User: A methionine, surrounded by isoleucine and leucine side chains, marks a helical surface on the HPt domain-containing protein from BD1-7 clade bacterium. That protein is the target, and the binder is a nanobody.

The target sequence is: MTQPTVDDLALKELRAIMGEDFQLLVDTFVQDSQVRIESIKQAIEGLDAEALRVAAHSFKGSALNLSAGKLTELCRQLEQKGRDGTLEGAAQILMDIRTEYDAVRAHLRAE

The starting nanobody, numbered sequentially along its chain, is: QVQLVESGGGLVQAGGSLRLSCAASGSISSYFYVGWYRQAPGKERELVAAILISIDKGYYADSVKGRFTISRDNAKNTVYLQMNSLKPEDTAVYYCAAYDGELQRTYWGQGTQVTVSS

This is the structural model for those sequences.
Amino acid sequence: MTQPTVDDLALKELRAIMGEDFQLLVDTFVQDSQVRIESIKQAIEGLDAEALRVAAHSFKGSALNLSAGKLTELCRQLEQKGRDGTLEGAAQILMDIRTEYDAVRAHLRAE
Amino acid sequence: QVQLVESGGGLVQAGGSLRLSCAASGSISSYFYVGWYRQAPGKERELVAAILISIDKGYYADSVKGRFTISRDNAKNTVYLQMNSLKPEDTAVYYCAAYDGELQRTYWGQGTQVTVSS
């Protein structure tokens, strides 16, 4: 096999051919995510299920754009809670989102 | 997990064209990018083109810029590499790869040979 730990090398190679567009992609994702995480937090604190649904839906879109599937699924779960009119469990899912977002961001920057 | 099958390789004279296909056994819409790598004998594998799936935009190594075009057909779950103005230096095994951003893992095809004669 000539497939070492290629995942890390492949991302580095992608960064090399994208040039400055890769950094812009990462920076845009970070900015968007910070805004959407704050919106989710405010919706939970305000017990506003519709605001939760809207913010989670938007963040799901951002995660899909980067093929971040676990983050996408967490956002889908929050979106569903908003549809159901409940905030139960939403704070824990937001904590899981912060953890997964940090992992995605670190991976995108560490290459 | 997706399975990738490359096709379209072959022998071509310098200056000629080939179109490589990478057929996926399932949806690639959730992957970060699909890329074409090549490896010539005695050389390291190199990424020559990648398409970012969410924005459908292609990126290219300097050595192929202007000659190669990567594209995607959503209906067929297929990524193409149009190779024009081929040079003997393009001779290599070409591999399709899909990068799953969630799992941080690359899935590879088995490769297709491209040979460019002078």

What kind of evidence is there?

Advisor: Nothing here has been made or measured; all structures and binding effects are computed. Each candidate is built on the baseline, the best design so far, and compared with it.

User: For binding to the target, is Lys57Asn+Tyr59Phe an upgrade or a downgrade?

Advisor: A predicted downgrade. In the baseline, both CDR2 residues engage the target's Asp21, Lys57 through a salt bridge and Tyr59 through a hydrogen bond. Tyr59 also lies against the target's Ile17 and Met18. The candidate removes the charge and the hydroxyl together and has no reliable pose, so their separate effects are unclear.

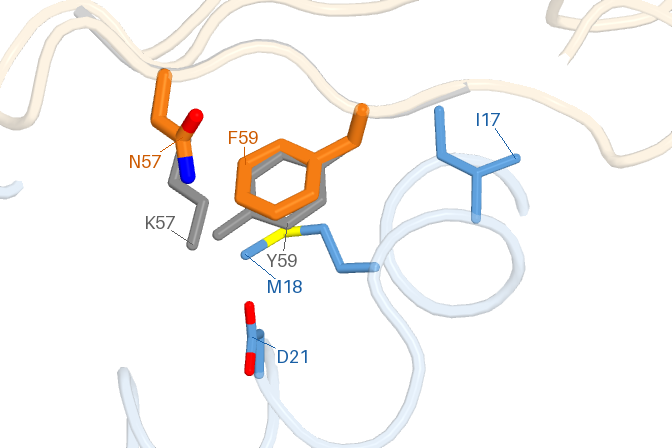
Lys57Asn+Tyr59Phe is shown by the target's Ile17, Met18 and Asp21, with old side chains gray, new ones orange and target residues blue. These views use one predicted model apiece and draw its polar contacts as dashes; the description keeps to bonds found in a majority of the models.

User: Would Leu52Phe help or hurt the interaction?

Advisor: It is predicted to hurt badly. Leu52, in CDR2, nestles against the target's Leu14 and Met18, whereas the phenylalanine version finds no convincing placement. Both are hydrophobic, so the larger, rigid ring probably fits this spot poorly.

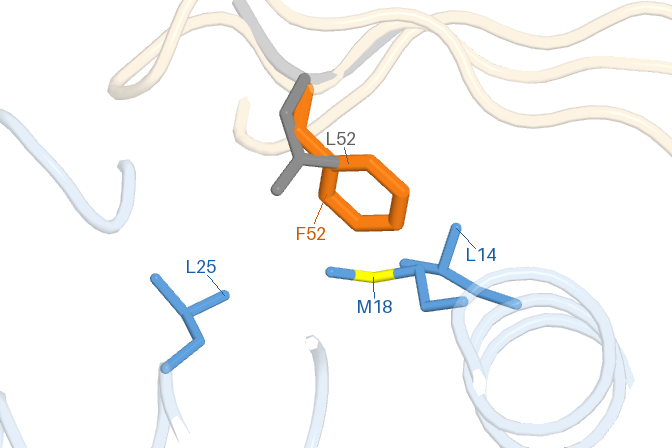
Leu52Phe is shown with the target's Leu14, Met18 and Leu25.

User: Assess whether Phe32Trp+Gln104Ile damages binding.

Advisor: It does; predicted binding suffers severely. Phe32, in CDR1, sits among the target's Leu14, Phe22, Leu25, Leu66 and Leu108, while Gln104, in CDR3, hydrogen-bonds to the target's His107. Tryptophan may crowd that cluster, and isoleucine cannot make the side-chain bond. With no dependable pose, either could be responsible.

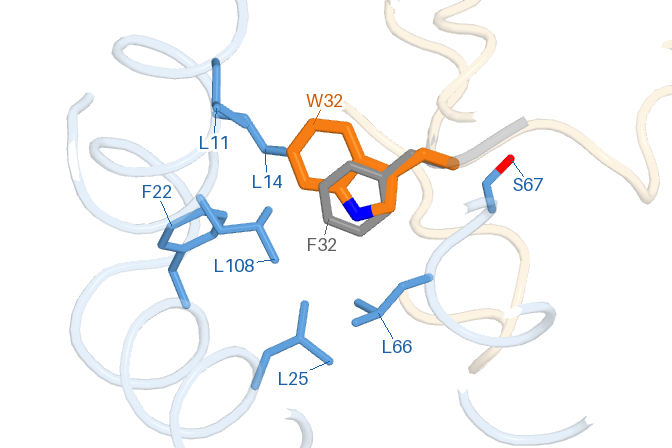
Phe32Trp is shown among the target's Leu14, Phe22, Leu25, Leu66 and Leu108.

User: Classify the effect of Tyr59Met on binding as increased, decreased or unchanged.

Advisor: Sharply decreased in the prediction, with no trustworthy pose. Methionine is hydrophobic but flexible, and it probably cannot replace the flat face that tyrosine presents to the target's Ile17, Met18 and Asp21.

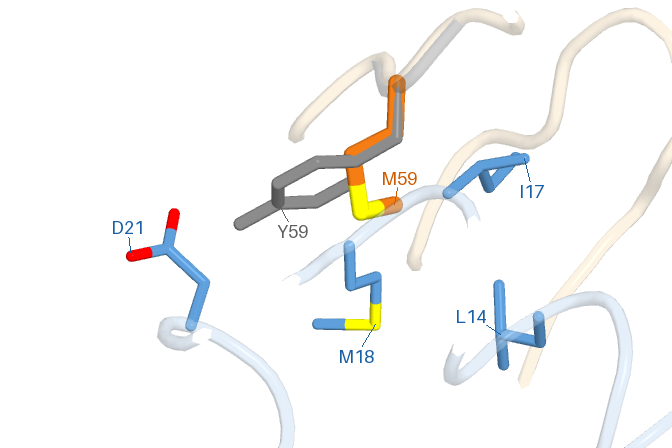
Tyr59Met is shown with the target's Leu14, Ile17, Met18 and Asp21.

User: Would Tyr99Ile disrupt binding?

Advisor: Yes, predicted binding is disrupted. The baseline's Tyr99, in CDR3, hydrogen-bonds to the target's His107. Isoleucine is shorter and has no polar tip, which may explain the loss, though its placement is too uncertain to tell.

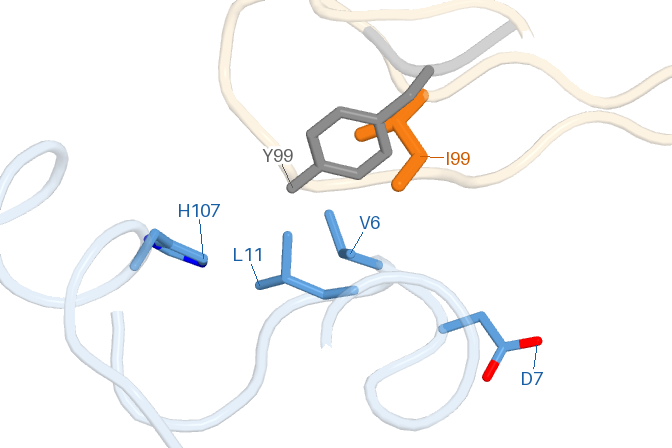
Tyr99Ile is shown near the target's Val6, Asp7, Leu11 and His107.

User: Is Glu102Arg an upgrade or a downgrade?

Advisor: A predicted upgrade, and it enters the baseline. Glu102, in CDR3, rests on the target's Gly69 and hydrogen-bonds to the backbone of its Lys70. Arginine only grazes the target's Ser67 and Gly69. A positive charge might suit this acidic target, but the contacts do not explain the gain.

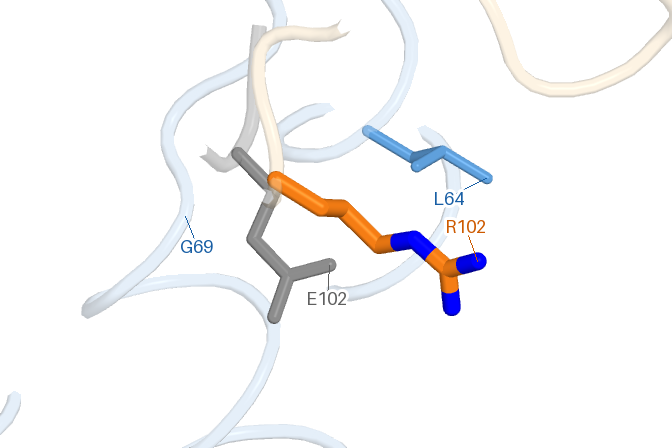
Glu102Arg is shown beside the target's Leu64 and Gly69.

User: Would Leu52Phe+Tyr59Glu help or hurt?

Advisor: It is expected to hurt a great deal, and no credible pose emerges. Leu52 and Tyr59 together cover the target's Leu14, Ile17 and Met18. Phenylalanine at 52 is already unfavorable alone, and glutamate at 59 would trade a ring for a negative charge near the target's Asp21.

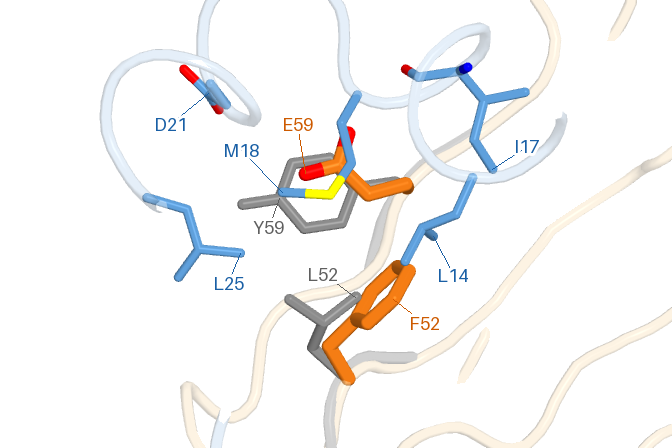
Leu52Phe+Tyr59Glu is shown with the target's Leu14, Ile17, Met18 and Asp21.

User: Assess whether Ser54Asn+Gln104Tyr damages binding.

Advisor: It doesn't; predicted binding improves, and both substitutions carry forward. In CDR2, Asn54 keeps serine's contact with the target's Asn65 and adds hydrogen bonds to its Ser67 and its Leu64 backbone. Gln104 by now merely brushes the target's Thr5 and Asp7, whereas Tyr104 leans on its His107 and hydrogen-bonds to its Glu100. The binder's Ser29 and Tyr31 also gain backbone hydrogen bonds to the target's Ser67. Longer reach plausibly helps, but the credit cannot be divided.

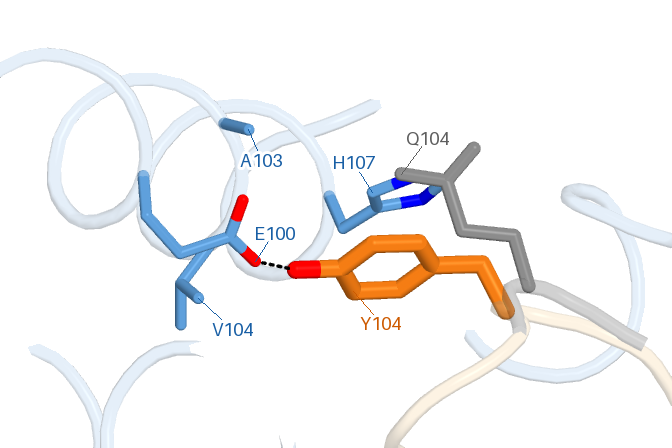
Gln104Tyr is shown with the target's Glu100, Ala103, Val104 and His107.

User: Classify the effect of Tyr59Glu+Tyr107Gln on binding.

Advisor: Greatly decreased, by prediction, with no settled pose. The binder gives up two rings: Tyr59 on the target's Ile17, Met18 and Asp21, and CDR3's Tyr107 on the target's Pro4. Lost packing at either place, or repulsion from Asp21, could account for it.

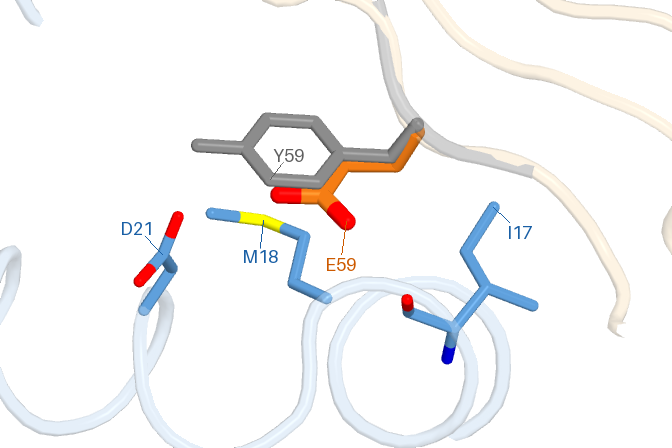
Tyr59Glu is shown against the target's Ile17, Met18 and Asp21.

User: Would Phe32Ala disrupt binding?

Advisor: No, it enhances predicted binding and joins the baseline. Phe32 contacts the target's Leu11, Leu14, Leu25, Leu66 and Leu108, while alanine touches just its Leu64, but the whole pose shifts. The binder's Tyr33 trades a hydrogen bond to the target's Ala10 backbone for one to its Glu13. The binder's Tyr99 now bonds to the target's Asp7 and meets its Ser67, while the binder's Ser29 and Tyr31 lose their bonds to that serine. Removing the ring seems to let the nanobody settle into a better overall arrangement.

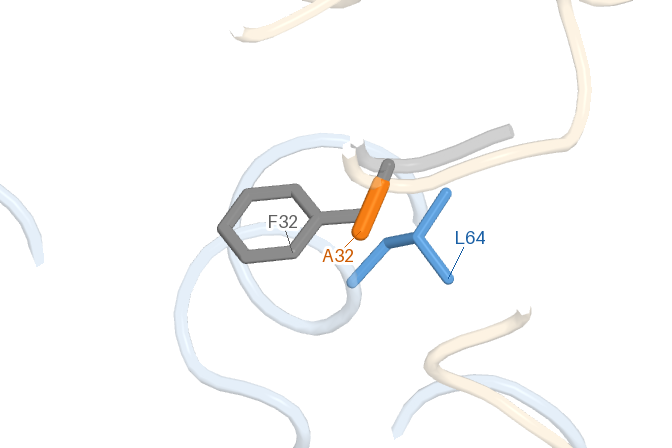
Phe32Ala is shown beside the target's Leu64.

User: Is Ala32Glu+Tyr59Glu an upgrade or a downgrade?

Advisor: A steep predicted downgrade, lacking any reliable pose. One carboxylate replaces a methyl group against the target's hydrophobic Leu64, and the other replaces the ring on its Ile17, Met18 and Asp21. Neither setting looks hospitable to an acid, though the effects cannot be separated.

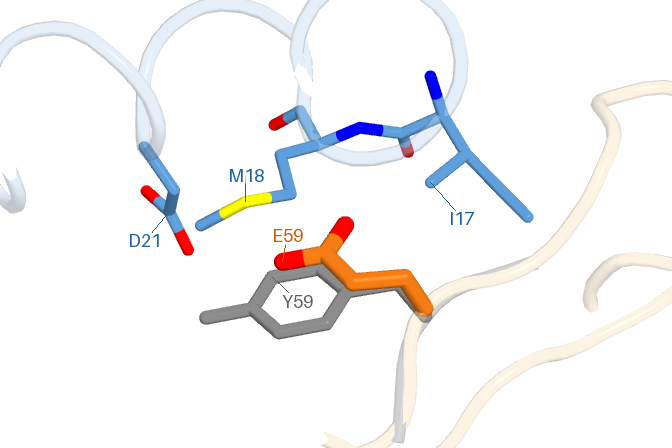
Tyr59Glu is shown next to the target's Ile17, Met18 and Asp21.

User: Would Ser29Asp+Tyr31Ile help or hurt?

Advisor: It is predicted to help, and both CDR1 substitutions are kept. Ser29 has no consistent partner, but aspartate forms a salt bridge with the target's Lys60. Ile31, like the tyrosine before it, only skims the target's Leu64, and the binder's Ala50 gains contact with the target's Ile17. The charge pair is a plausible explanation, although neither substitution appears alone.

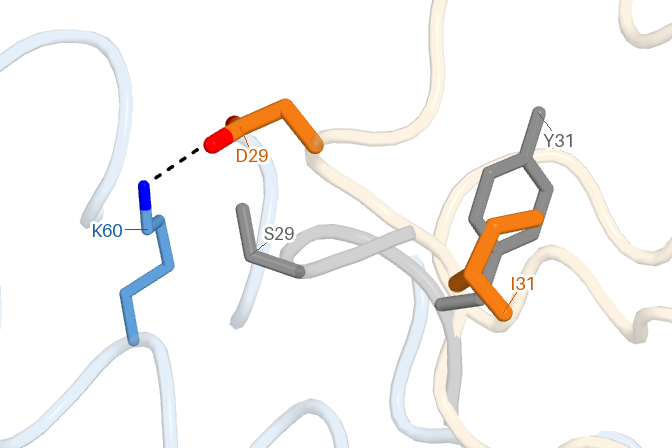
Ser29Asp+Tyr31Ile is shown with the target's Lys60.

User: Assess whether Tyr104Thr damages binding.

Advisor: It does; predicted binding suffers heavily. In the current pose, Tyr104 lies against the target's Gln3, Pro4, Val6, Asp7 and Gly69, and hydrogen-bonds to the backbone of its Pro4, Thr5, Ser67 and Gly69. Threonine retains only the Asp7 contact, apparently too short to span those two loops. A new hydrogen bond from the binder's Asn54 to the target's Asn65 does not compensate.

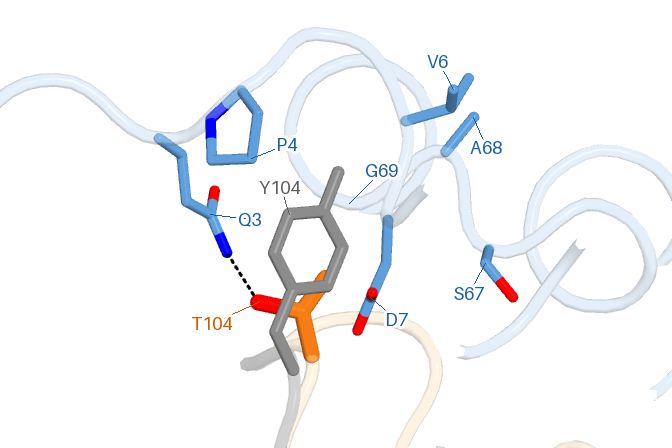
Tyr104Thr is shown among the target's Gln3, Pro4, Val6, Asp7, Ser67 and Gly69.

User: Classify the effect of Ile55Glu+Gly101Leu on binding.

Advisor: Strongly decreased in the prediction, without a convincing pose. Ile55, in CDR2, lightly touches the target's Asn65, and Gly101, in CDR3, skirts its Leu64, Ser67, Ala68 and Gly69. Leucine may need room or a backbone shape that the loop cannot offer, but the new charge at 55 could also matter.

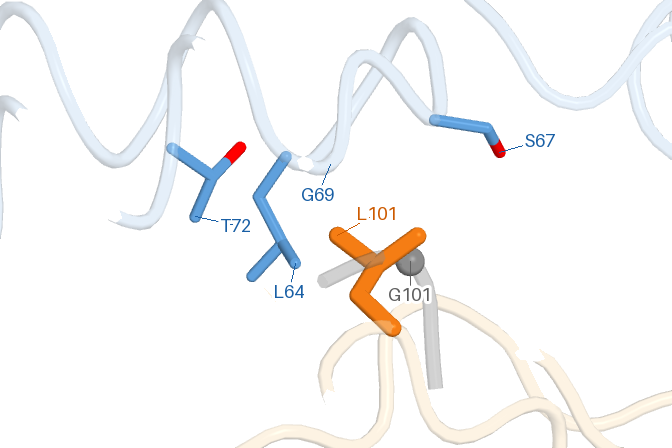
Gly101Leu is shown near the target's Leu64, Ser67, Gly69 and Thr72.

User: Would Tyr104Gly disrupt binding?

Advisor: Yes, predicted binding is badly disrupted. Glycine holds none of tyrosine's contacts with the two target loops. The binder's Tyr33 and Tyr37 also lose the target's Glu13, and the binder's Ala50 loses the target's Ile17. This suggests that Tyr104 steadies the wider interface.

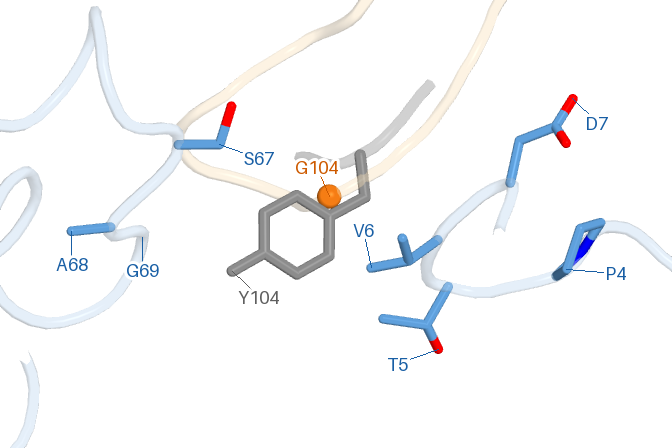
Tyr104Gly is shown with the target's Pro4, Thr5, Val6, Asp7, Ser67 and Gly69.

User: Is Tyr59Phe an upgrade or a downgrade?

Advisor: Neither; it is predicted to be a sideways move, so tyrosine stays. Phenylalanine preserves the packing on the target's Ile17, Met18 and Asp21. The hydrogen bond to Asp21 disappears, as does the binder's Lys57 salt bridge to it, at little apparent cost. Given the methionine result, the ring seems to matter more than the hydroxyl.

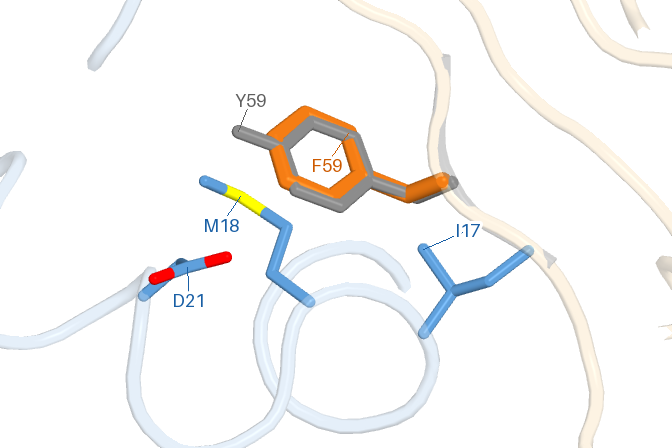
Tyr59Phe is shown alongside the target's Ile17, Met18 and Asp21.

User: Would Asn54Ser+Tyr99Lys help or hurt?

Advisor: Neither, really, in the prediction, and the baseline stands. Asn54 now rests on the target's Gly61, which serine only brushes. Lys99 gives up tyrosine's contacts with the target's Asp7, Ala10 and Ser67 but forms a salt bridge with its Glu13, while the binder's Tyr33 picks up the Ala10 contact. The gains and losses may roughly cancel.

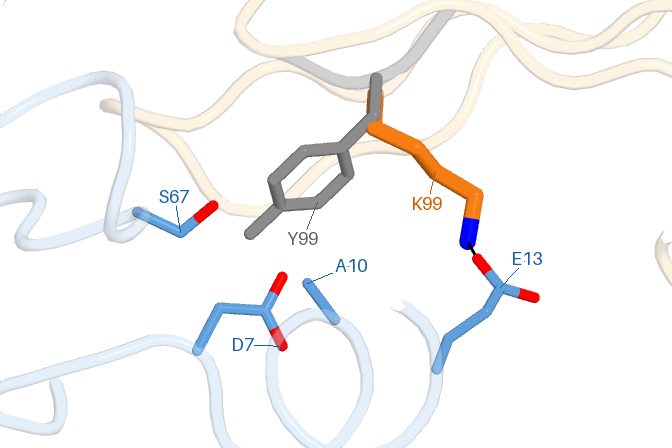
Tyr99Lys is shown with the target's Asp7, Ala10, Glu13 and Ser67.

User: Assess whether Ser30Arg+Tyr99Met damages binding.

Advisor: It does; predicted binding falls steeply, and the pose is uncertain. Ser30, in CDR1, scarcely meets the target's Leu64, and arginine would add bulk and charge there. Methionine at 99 offers neither tyrosine's hydrogen bond to the target's Asp7 nor lysine's salt bridge. Either substitution could be the cause.

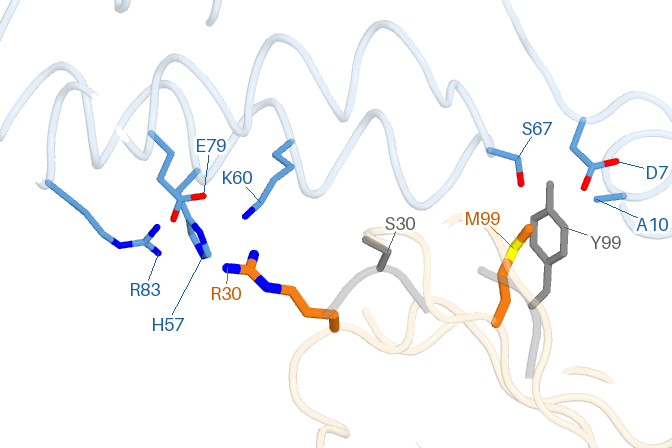
Ser30Arg+Tyr99Met is shown with the target's Asp7, Ala10, His57, Lys60 and Ser67.

User: Which design comes out best overall?

Advisor: The one carrying Ser29Asp+Tyr31Ile+Phe32Ala+Ser54Asn+Glu102Arg+Gln104Tyr. It is predicted to bind far better than the starting nanobody, with a confidently modelled interface.

Its sequence is: QVQLVESGGGLVQAGGSLRLSCAASGSIDSIAYVGWYRQAPGKERELVAAILINIDKGYYADSVKGRFTISRDNAKNTVYLQMNSLKPEDTAVYYCAAYDGRLYRTYWGQGTQVTVSS

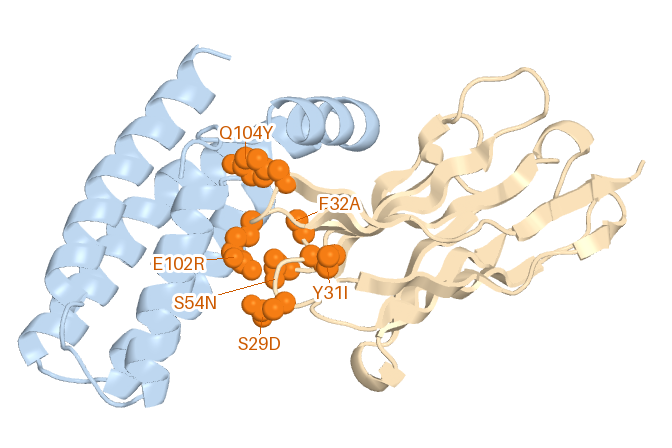
The final complex shows the target in pale blue and the binder in pale orange, with side chains that differ from the start as orange spheres.

User: What does this target want from a binder?

Advisor: The predictions favor a tyrosine at binder position 104, spanning the target's loops around Pro4 and Gly69. They also favor covering the target's Ile17 and Met18 with an aromatic ring at 59 and leucine at 52, supported by the binder's Leu47 and Ala50. Position 32 does best with a small alanine against the target's Leu64.

Polar partners surround that packing. The binder's Asp29 pairs with the target's Lys60, and its Tyr33 and Tyr37 bond to the target's Glu13. The binder's Arg102 ends up paired with the target's Glu73, despite the like charge of the target's Arg76 nearby. Position 99 appears to prefer a long side chain with a polar tip that reaches a target acid, while the bonds to the target's Asp21 look dispensable in the final pose.

The predictions argue against shrinking position 104, losing the ring at 59, or putting phenylalanine at 52 or isoleucine at 99. Acids at 32, 55 or 59, tryptophan at 32, arginine at 30 and leucine at 101 also look risky, though each appears only alongside another substitution.